# Nanobody substitutions against cephalosporin hydroxylase

Target, cephalosporin hydroxylase from Polynucleobacter (possibly one domain): MIEIGIFNGGSLKMWKDYFGSMATIVGVDINPGCKKYEEPGIEVVIGDQADPKFLQELSKQYPKFAVVIDDGGHRMEQQITTLEGLYAPLRDDGVYLCEDTHTSYMPAFGGGHLKTGTFIEYSKKLIDQLNAFHVEESPSLSKNYFTQATDSIHFYDSVVVIEKKSRIQPNQVVYGNQADFTYVAPSLSGKSP

Starting nanobody, numbered sequentially along the chain: QVQLQESGGGLVQAGDSLRLSCTTSGSSIIPLVMGWFRQAPGEEREFGASISIFDRPYYADSVKGRFTISRDNAKNTVYLQMNSLKAEDTAVYYCAAATPVSMEDEDYFAYWGQGTQVTVSS

Modelled complex:
Amino acid sequence: MIEIGIFNGGSLKMWKDYFGSMATIVGVDINPGCKKYEEPGIEVVIGDQADPKFLQELSKQYPKFAVVIDDGGHRMEQQITTLEGLYAPLRDDGVYLCEDTHTSYMPAFGGGHLKTGTFIEYSKKLIDQLNAFHVEESPSLSKNYFTQATDSIHFYDSVVVIEKKSRIQPNQVVYGNQADFTYVAPSLSGKSP
Amino acid sequence: QVQLQESGGGLVQAGDSLRLSCTTSGSSIIPLVMGWFRQAPGEEREFGASISIFDRPYYADSVKGRFTISRDNAKNTVYLQMNSLKAEDTAVYYCAAATPVSMEDEDYFAYWGQGTQVTVSS
């Protein structure tokens, strides 16, 4: 698993105890001083969660991670960039969690009620995107990667949880006036045999 | 094996608009970051625009406000709408794709089209 934001390392030890000795716990922080929290079963990577290049290199180093927890800097660009950078590399059955989403309402973090570019306003649009298989005609909403990779979004007080599951266009058969919907499974990347 | 084909290039006058298209075969564009790069004669290839798997666009400062990137996942096509064209926009325009995260750095784009010429006369 990967957790952004180490602070005092207490949550990393909790996750190690929860997942057991066979799990790899990766803590990420921009503060080089967080390296001191490394121990057997806990790895620490120093980098900027708002840097897409860092996130790409992180996902290469730790492929197929099952859980991402963003408890980092809580700024709008940090929360959005981390989600966009780690969601595709996250396992197809993985879980993404963003903590302290109440900062979307706080000017000090780039927030504001109904302000465009906040993580909460970004997350609200994902509700529509989750449902995009059902859109018949809209110039502003069509299915994308999120539509095909996401099972559910959960909004809690100051927390957003997103659960992945590979999804396909629903098939439908109607007697009398039968409709035959073309079923297309999305290709997730690159190479055919 | 993602294969990219650009179209819609040509000769236009300064101030005109042009729309480039890039059609993908061999795979869906849905899991791909899609981008447009350009190379003027005698210059290095430079970033123009890209669009994330979440449909967020990114632009070079030189084209911001004039160019609009979009994608039609159902048609496996990415577009670059170029408005208020200038002579300095004259270049070969390349469509490119990446399998994750990188939005602007060509080193992270693994798949490239052949390019389409755009010429803007004064």

All structures and outcomes are computed predictions, not measurements.

## D to L at position 55, D to W at 105, Y to M at 111

The starting nanobody is the first parent. Its D55 (CDR2) hydrogen-bonds to target N144, D105 (CDR3) forms a salt bridge with target K53, and Y111 (CDR3) has no consistent partner.

The mutant scores below the parent and cannot be placed reliably. Replacing both polar anchors with hydrophobic groups may be responsible.

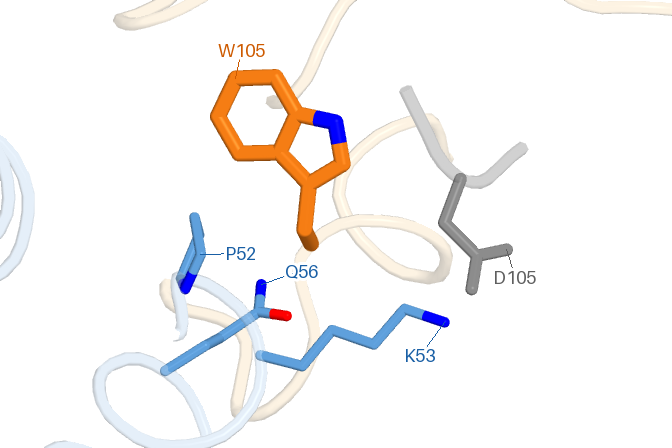
D to W at 105, overlaid on the parent's pose near target P52, K53 and Q56, with the old side chain gray, the new orange and the target blue. Here and below, any dashes link polar atoms that lie close in one sampled model; the text follows the consensus of the predictions, so the two can differ.

## I to V at position 30, P to A at 31, D to Y at 105

In CDR1, I30 rests against target N144 and Q148, and P31 grazes target Y145. D105 pairs with target K53.

Predicted binding is essentially unchanged, and the parent stays. The pose shifts: V30 and A31 meet target Y145, and Y105 makes a backbone hydrogen bond with target K60. The salt bridge to K53 therefore looks replaceable.

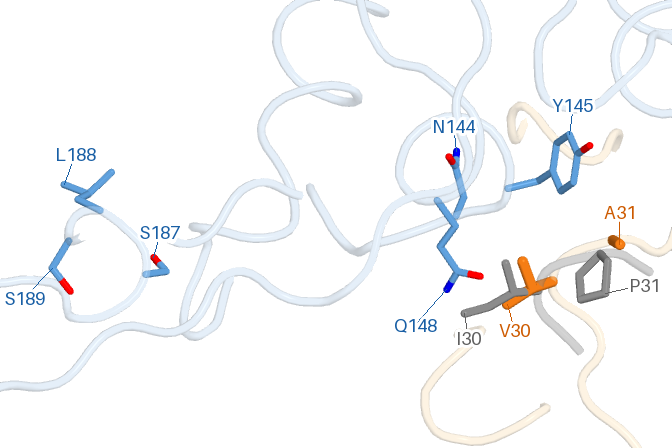
I to V at 30 and P to A at 31, near target N144, Y145 and Q148.

## P to T at position 100

P100, in CDR3, only brushes target Q56.

This mutant scores level with the parent and is not kept. T100 sits more fully against Q56, but binder I30 loses contacts and binder R56 loses its salt bridge to target E84. The gains and losses may cancel.

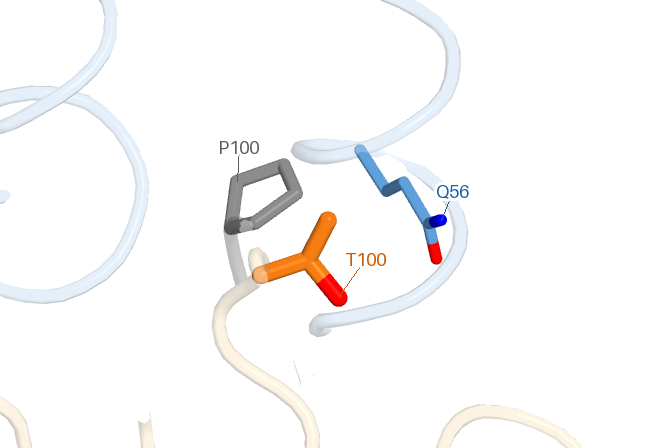
P to T at 100, beside target Q56.

## F to L at position 54

F54, in CDR2, lies among target E84, Y87, L126 and F146.

The modelled interface improves, and the mutant becomes the parent. L54 retains E84 and F146. Binder S52 gains a hydrogen bond to E84, while binder R56 and Y58 lose their bonds to it. A smaller hydrophobic side chain may let the loop seat better.

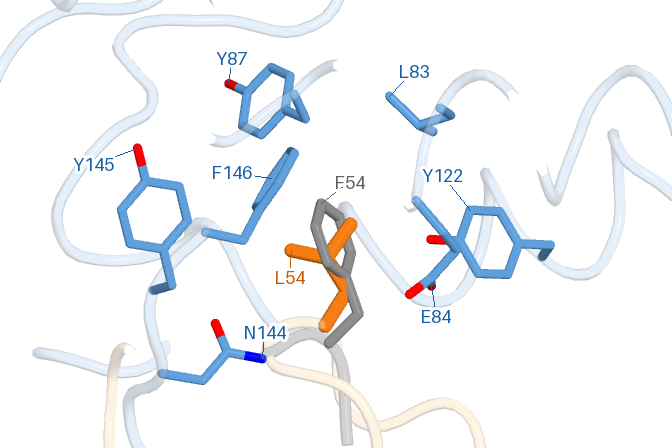
F to L at 54, among target L83, E84, Y87 and F146.

## Y to L at position 58, P to T at 100, V to P at 101

In this parent, Y58 (CDR2) grazes target E84, while CDR3's P100 and V101 contact target A88 and Q56, respectively.

Predicted binding is much stronger, and all three substitutions carry forward. T100 meets target P52 and Q56, P101 nestles against target P52, T81, E84 and G85, and L58 has no regular partner. Binder R56 regains its salt bridge. Proline's compact ring plausibly suits the helix surface that G85 leaves open, although no substitution is isolated here.

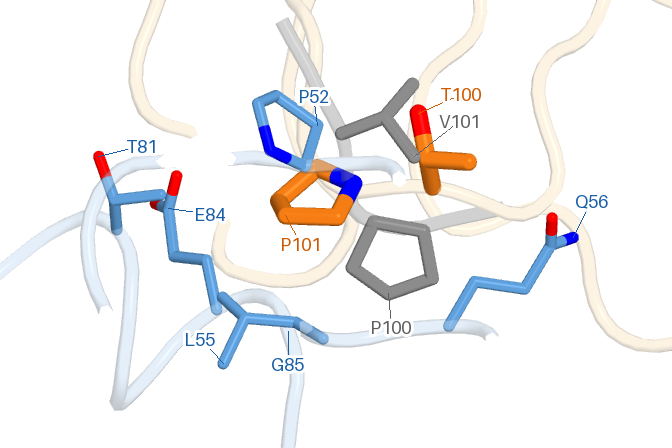
V to P at 101 and P to T at 100 near target P52, Q56, T81 and G85, with the old binder overlaid on the new pose.

## R to K at position 56

Binder R56, in CDR2, lies against target I80 and Y122 and forms a salt bridge with target E84.

The mutant falls far behind in the prediction, with no dependable pose. Positive charge alone is evidently insufficient: arginine's reach and flat guanidinium group probably matter too.

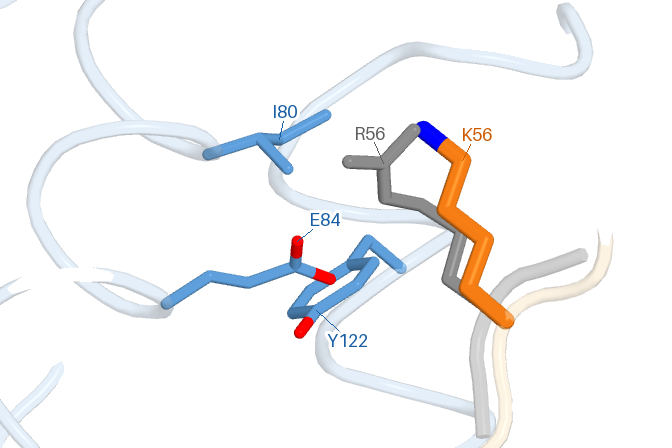
R to K at 56, near target I80, E84 and Y122.

## I to M at position 53, T to I at 100

I53 (CDR2) leans on target Y145, and T100 on target P52 and Q56.

The modelled interface deteriorates sharply. Both replacements keep those partners, and M53 adds target A88. However, binder T99 loses its backbone hydrogen bond to Q56 and binder P101 leaves target T81, suggesting that CDR3 is slightly unseated.

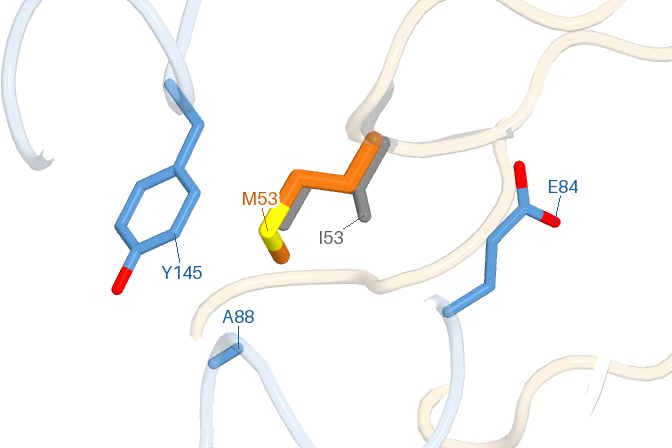
I to M at 53, near target E84, A88 and Y145.

## R to G at position 56, P to Y at 101

Binder R56 spans target I80, E84 and Y122, while P101 sits against target P52, T81, E84 and G85.

By the model, this mutant is far less likely to bind. The pose shifts, with Y101 occupying arginine's former site and hydrogen-bonding to target K125. G56 makes little contact, and binder I53 and D55 lose target Y145 and N144. The tyrosine apparently cannot compensate for displacing CDR2.

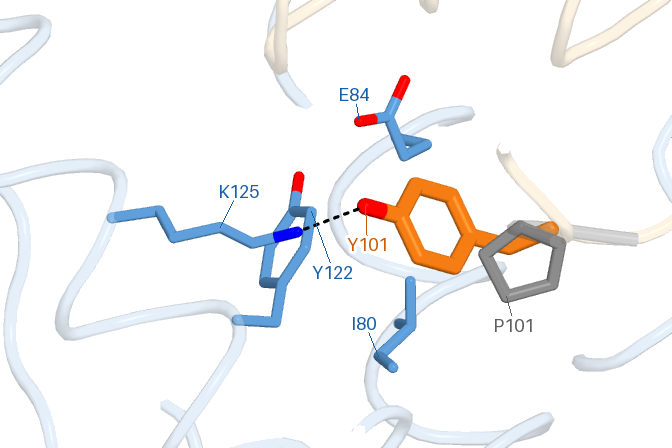
P to Y at 101 near target I80, E84, Y122 and K125, with the old binder overlaid on the new pose.

## R to E at position 56

The parent's R56 offers a positive charge to target E84, beside target I80 and Y122.

The mutant scores far below the parent, and its placement is uncertain. Glutamate would likely repel E84 while also giving up arginine's packing.

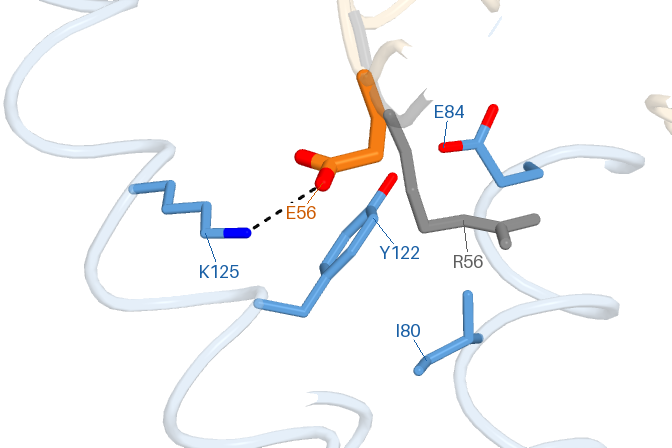
R to E at 56, near target I80, E84, Y122 and K125.

## L to S at position 32, S to N at 52

L32 (CDR1) lightly contacts target E84, G85 and A88. S52 (CDR2) hydrogen-bonds to E84.

Predicted binding is much weaker, and no convincing pose emerges. Asparagine may be too large for serine's place, or L32 may support the loops; this mutant cannot separate the two.

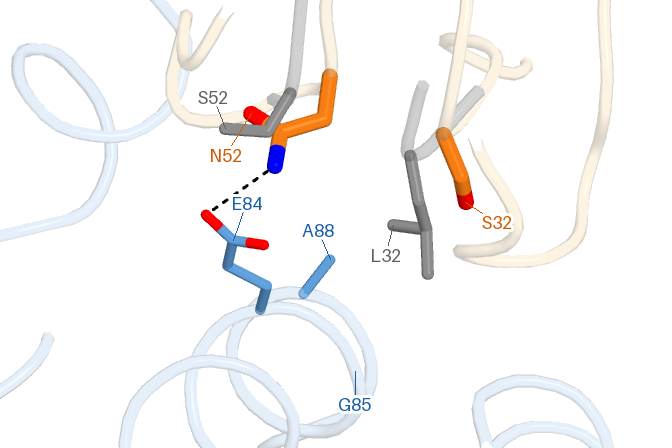
S to N at 52 and L to S at 32, near target E84, G85 and A88.

## D to N at position 55, R to S at 56, P to A at 101

D55 hydrogen-bonds to target N144, R56 pairs with target E84, and P101 covers the helix around target G85.

This combination comes out far behind in the prediction, without a reliable pose. Losing arginine could suffice, so little can be concluded about the other substitutions.

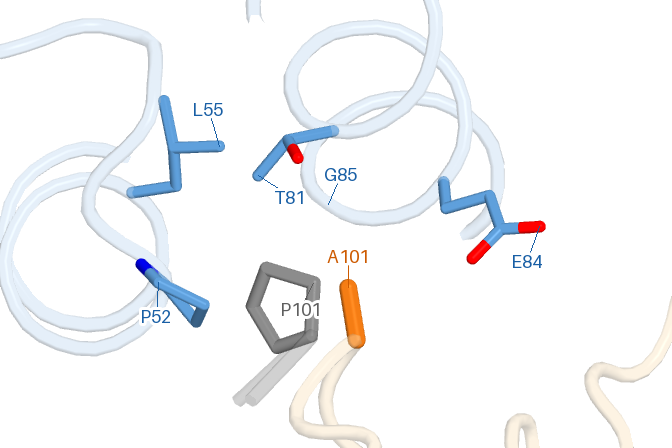
P to A at 101, near target P52, T81, E84 and G85.

## I to R at position 53, D to Y at 55, R to Q at 56

These CDR2 residues engage target Y145, N144 and E84, respectively.

The mutant scores far below the parent, and the model cannot settle on a pose. Neutral glutamine cannot form the salt bridge, and the bulkier neighbours may crowd the loop.

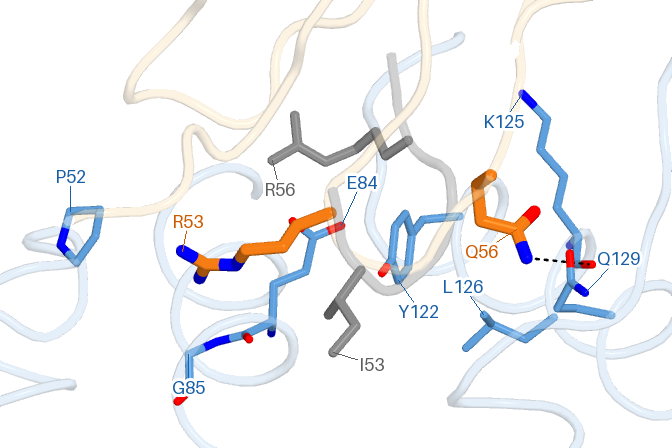
R to Q at 56 and I to R at 53, with target E84, Y122, K125 and Q129.

## S to N at position 102

S102, in CDR3, rests on target P52.

Predicted binding is weaker. N102 still touches P52, but binder T99 loses its backbone hydrogen bond to target Q56. The larger side chain may nudge the loop out of position.

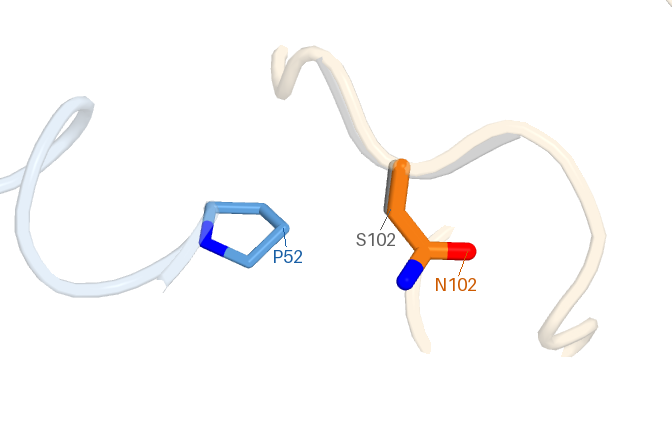
S to N at 102, beside target P52.

## S to G at position 102, Y to L at 108

S102 contacts target P52, while Y108, also in CDR3, skims target D51 and K53.

The mutant comes out ahead in the prediction and becomes the parent. G102 eases away from P52, L108 settles against P52 and K53, and binder S52 adds packing with target E84. Leucine may suit the proline ring and lysine's aliphatic stem, with glycine making room, but their contributions are not separated.

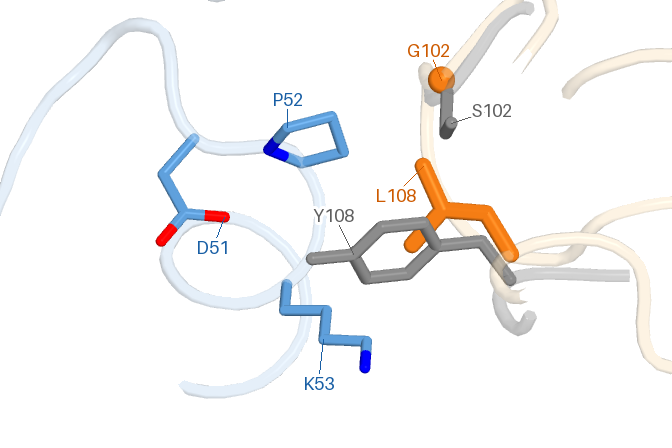
Y to L at 108 and S to G at 102, near target D51, P52 and K53.

## T to Y at position 99, T to L at 100, P to M at 101

In CDR3, T99 hydrogen-bonds to target Q56, T100 meets target P52 and Q56, and P101 fits beside target G85.

The modelled interface deteriorates greatly. Y99 loses the hydrogen bonding, L100 moves to target A88 and P89, and M101 keeps only P52 and G85. Binder R56's salt bridge also breaks. This stretch probably needs compact side chains.

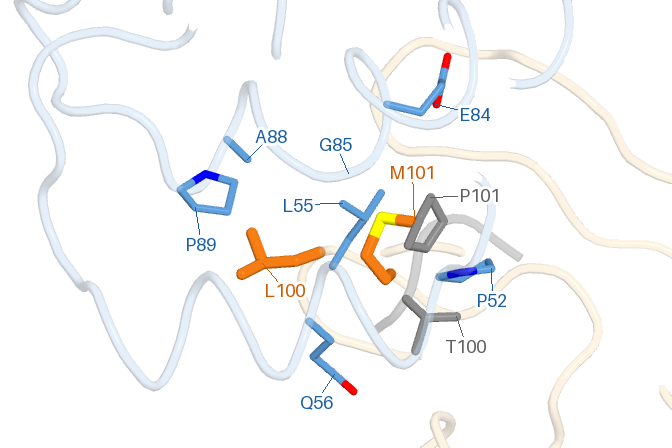
P to M at 101 and T to L at 100, near target P52, Q56, G85 and A88.

## L to Y at position 32, I to V at 53, L to E at 108

L32 brushes target E84, G85 and A88, I53 contacts target Y145, and L108 lies on target P52 and K53.

By the model, the mutant is much less likely to bind. The pose shifts: Y32 finds no stable partner, V53 retains Y145, and E108 forms a salt bridge with target K60. That gain apparently cannot offset binder L54 leaving target L83 and binder R56 losing its salt bridge.

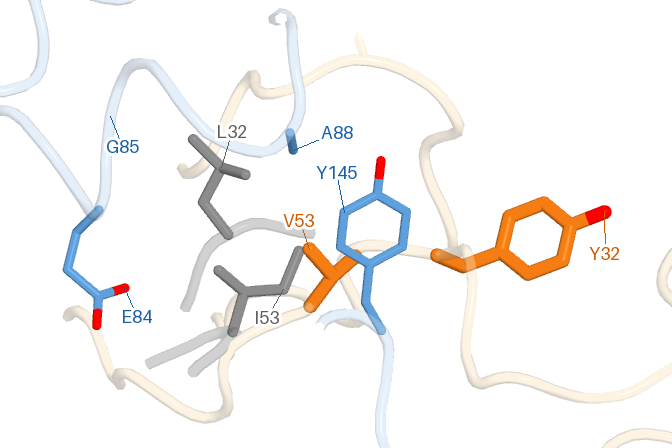
I to V at 53 and L to Y at 32, near target E84, G85, A88 and Y145.

## The resulting design

The best design carries F to L at position 54, Y to L at 58, P to T at 100, V to P at 101, S to G at 102 and Y to L at 108. It scores far above the start, with a confidently predicted interface.

Its sequence: QVQLQESGGGLVQAGDSLRLSCTTSGSSIIPLVMGWFRQAPGEEREFGASISILDRPLYADSVKGRFTISRDNAKNTVYLQMNSLKAEDTAVYYCAAATTPGMEDEDLFAYWGQGTQVTVSS

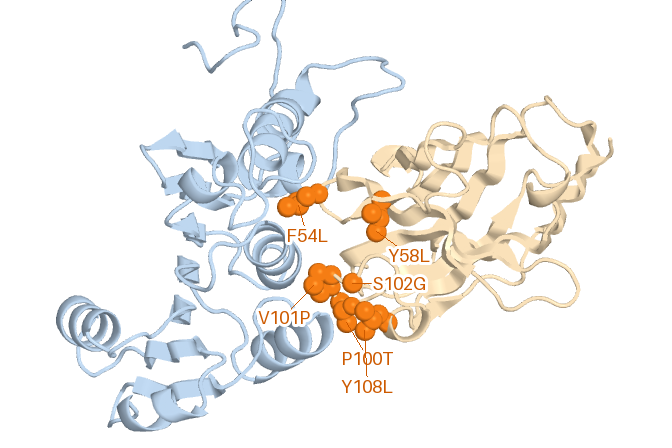
The final complex, with the target pale blue, the binder pale orange and substituted side chains as orange spheres.

## What the predictions favor

In CDR2, the predictions favor arginine at binder position 56, pairing with target E84 and lying against target I80 and Y122. Every mutant replacing it fares far worse, even with lysine. Leucine is preferred to phenylalanine at 54, facing target L83, Y122 and F146. The best design also keeps a small hydroxyl at 52 for target E84, isoleucine at 53 for target Y145, and aspartate at 55 for target N144, though none is tested alone.

In CDR3, they favor compact residues: threonines at 99 and 100 against target Q56, proline at 101 beside target G85, and glycine at 102 together with leucine at 108 around target P52 and K53. Most of this evidence comes from combined substitutions.

They argue against adding bulk at binder positions 99 to 102, losing the backbone hydrogen bond to target Q56, and accepting new peripheral contacts at the cost of CDR2's fit around target E84.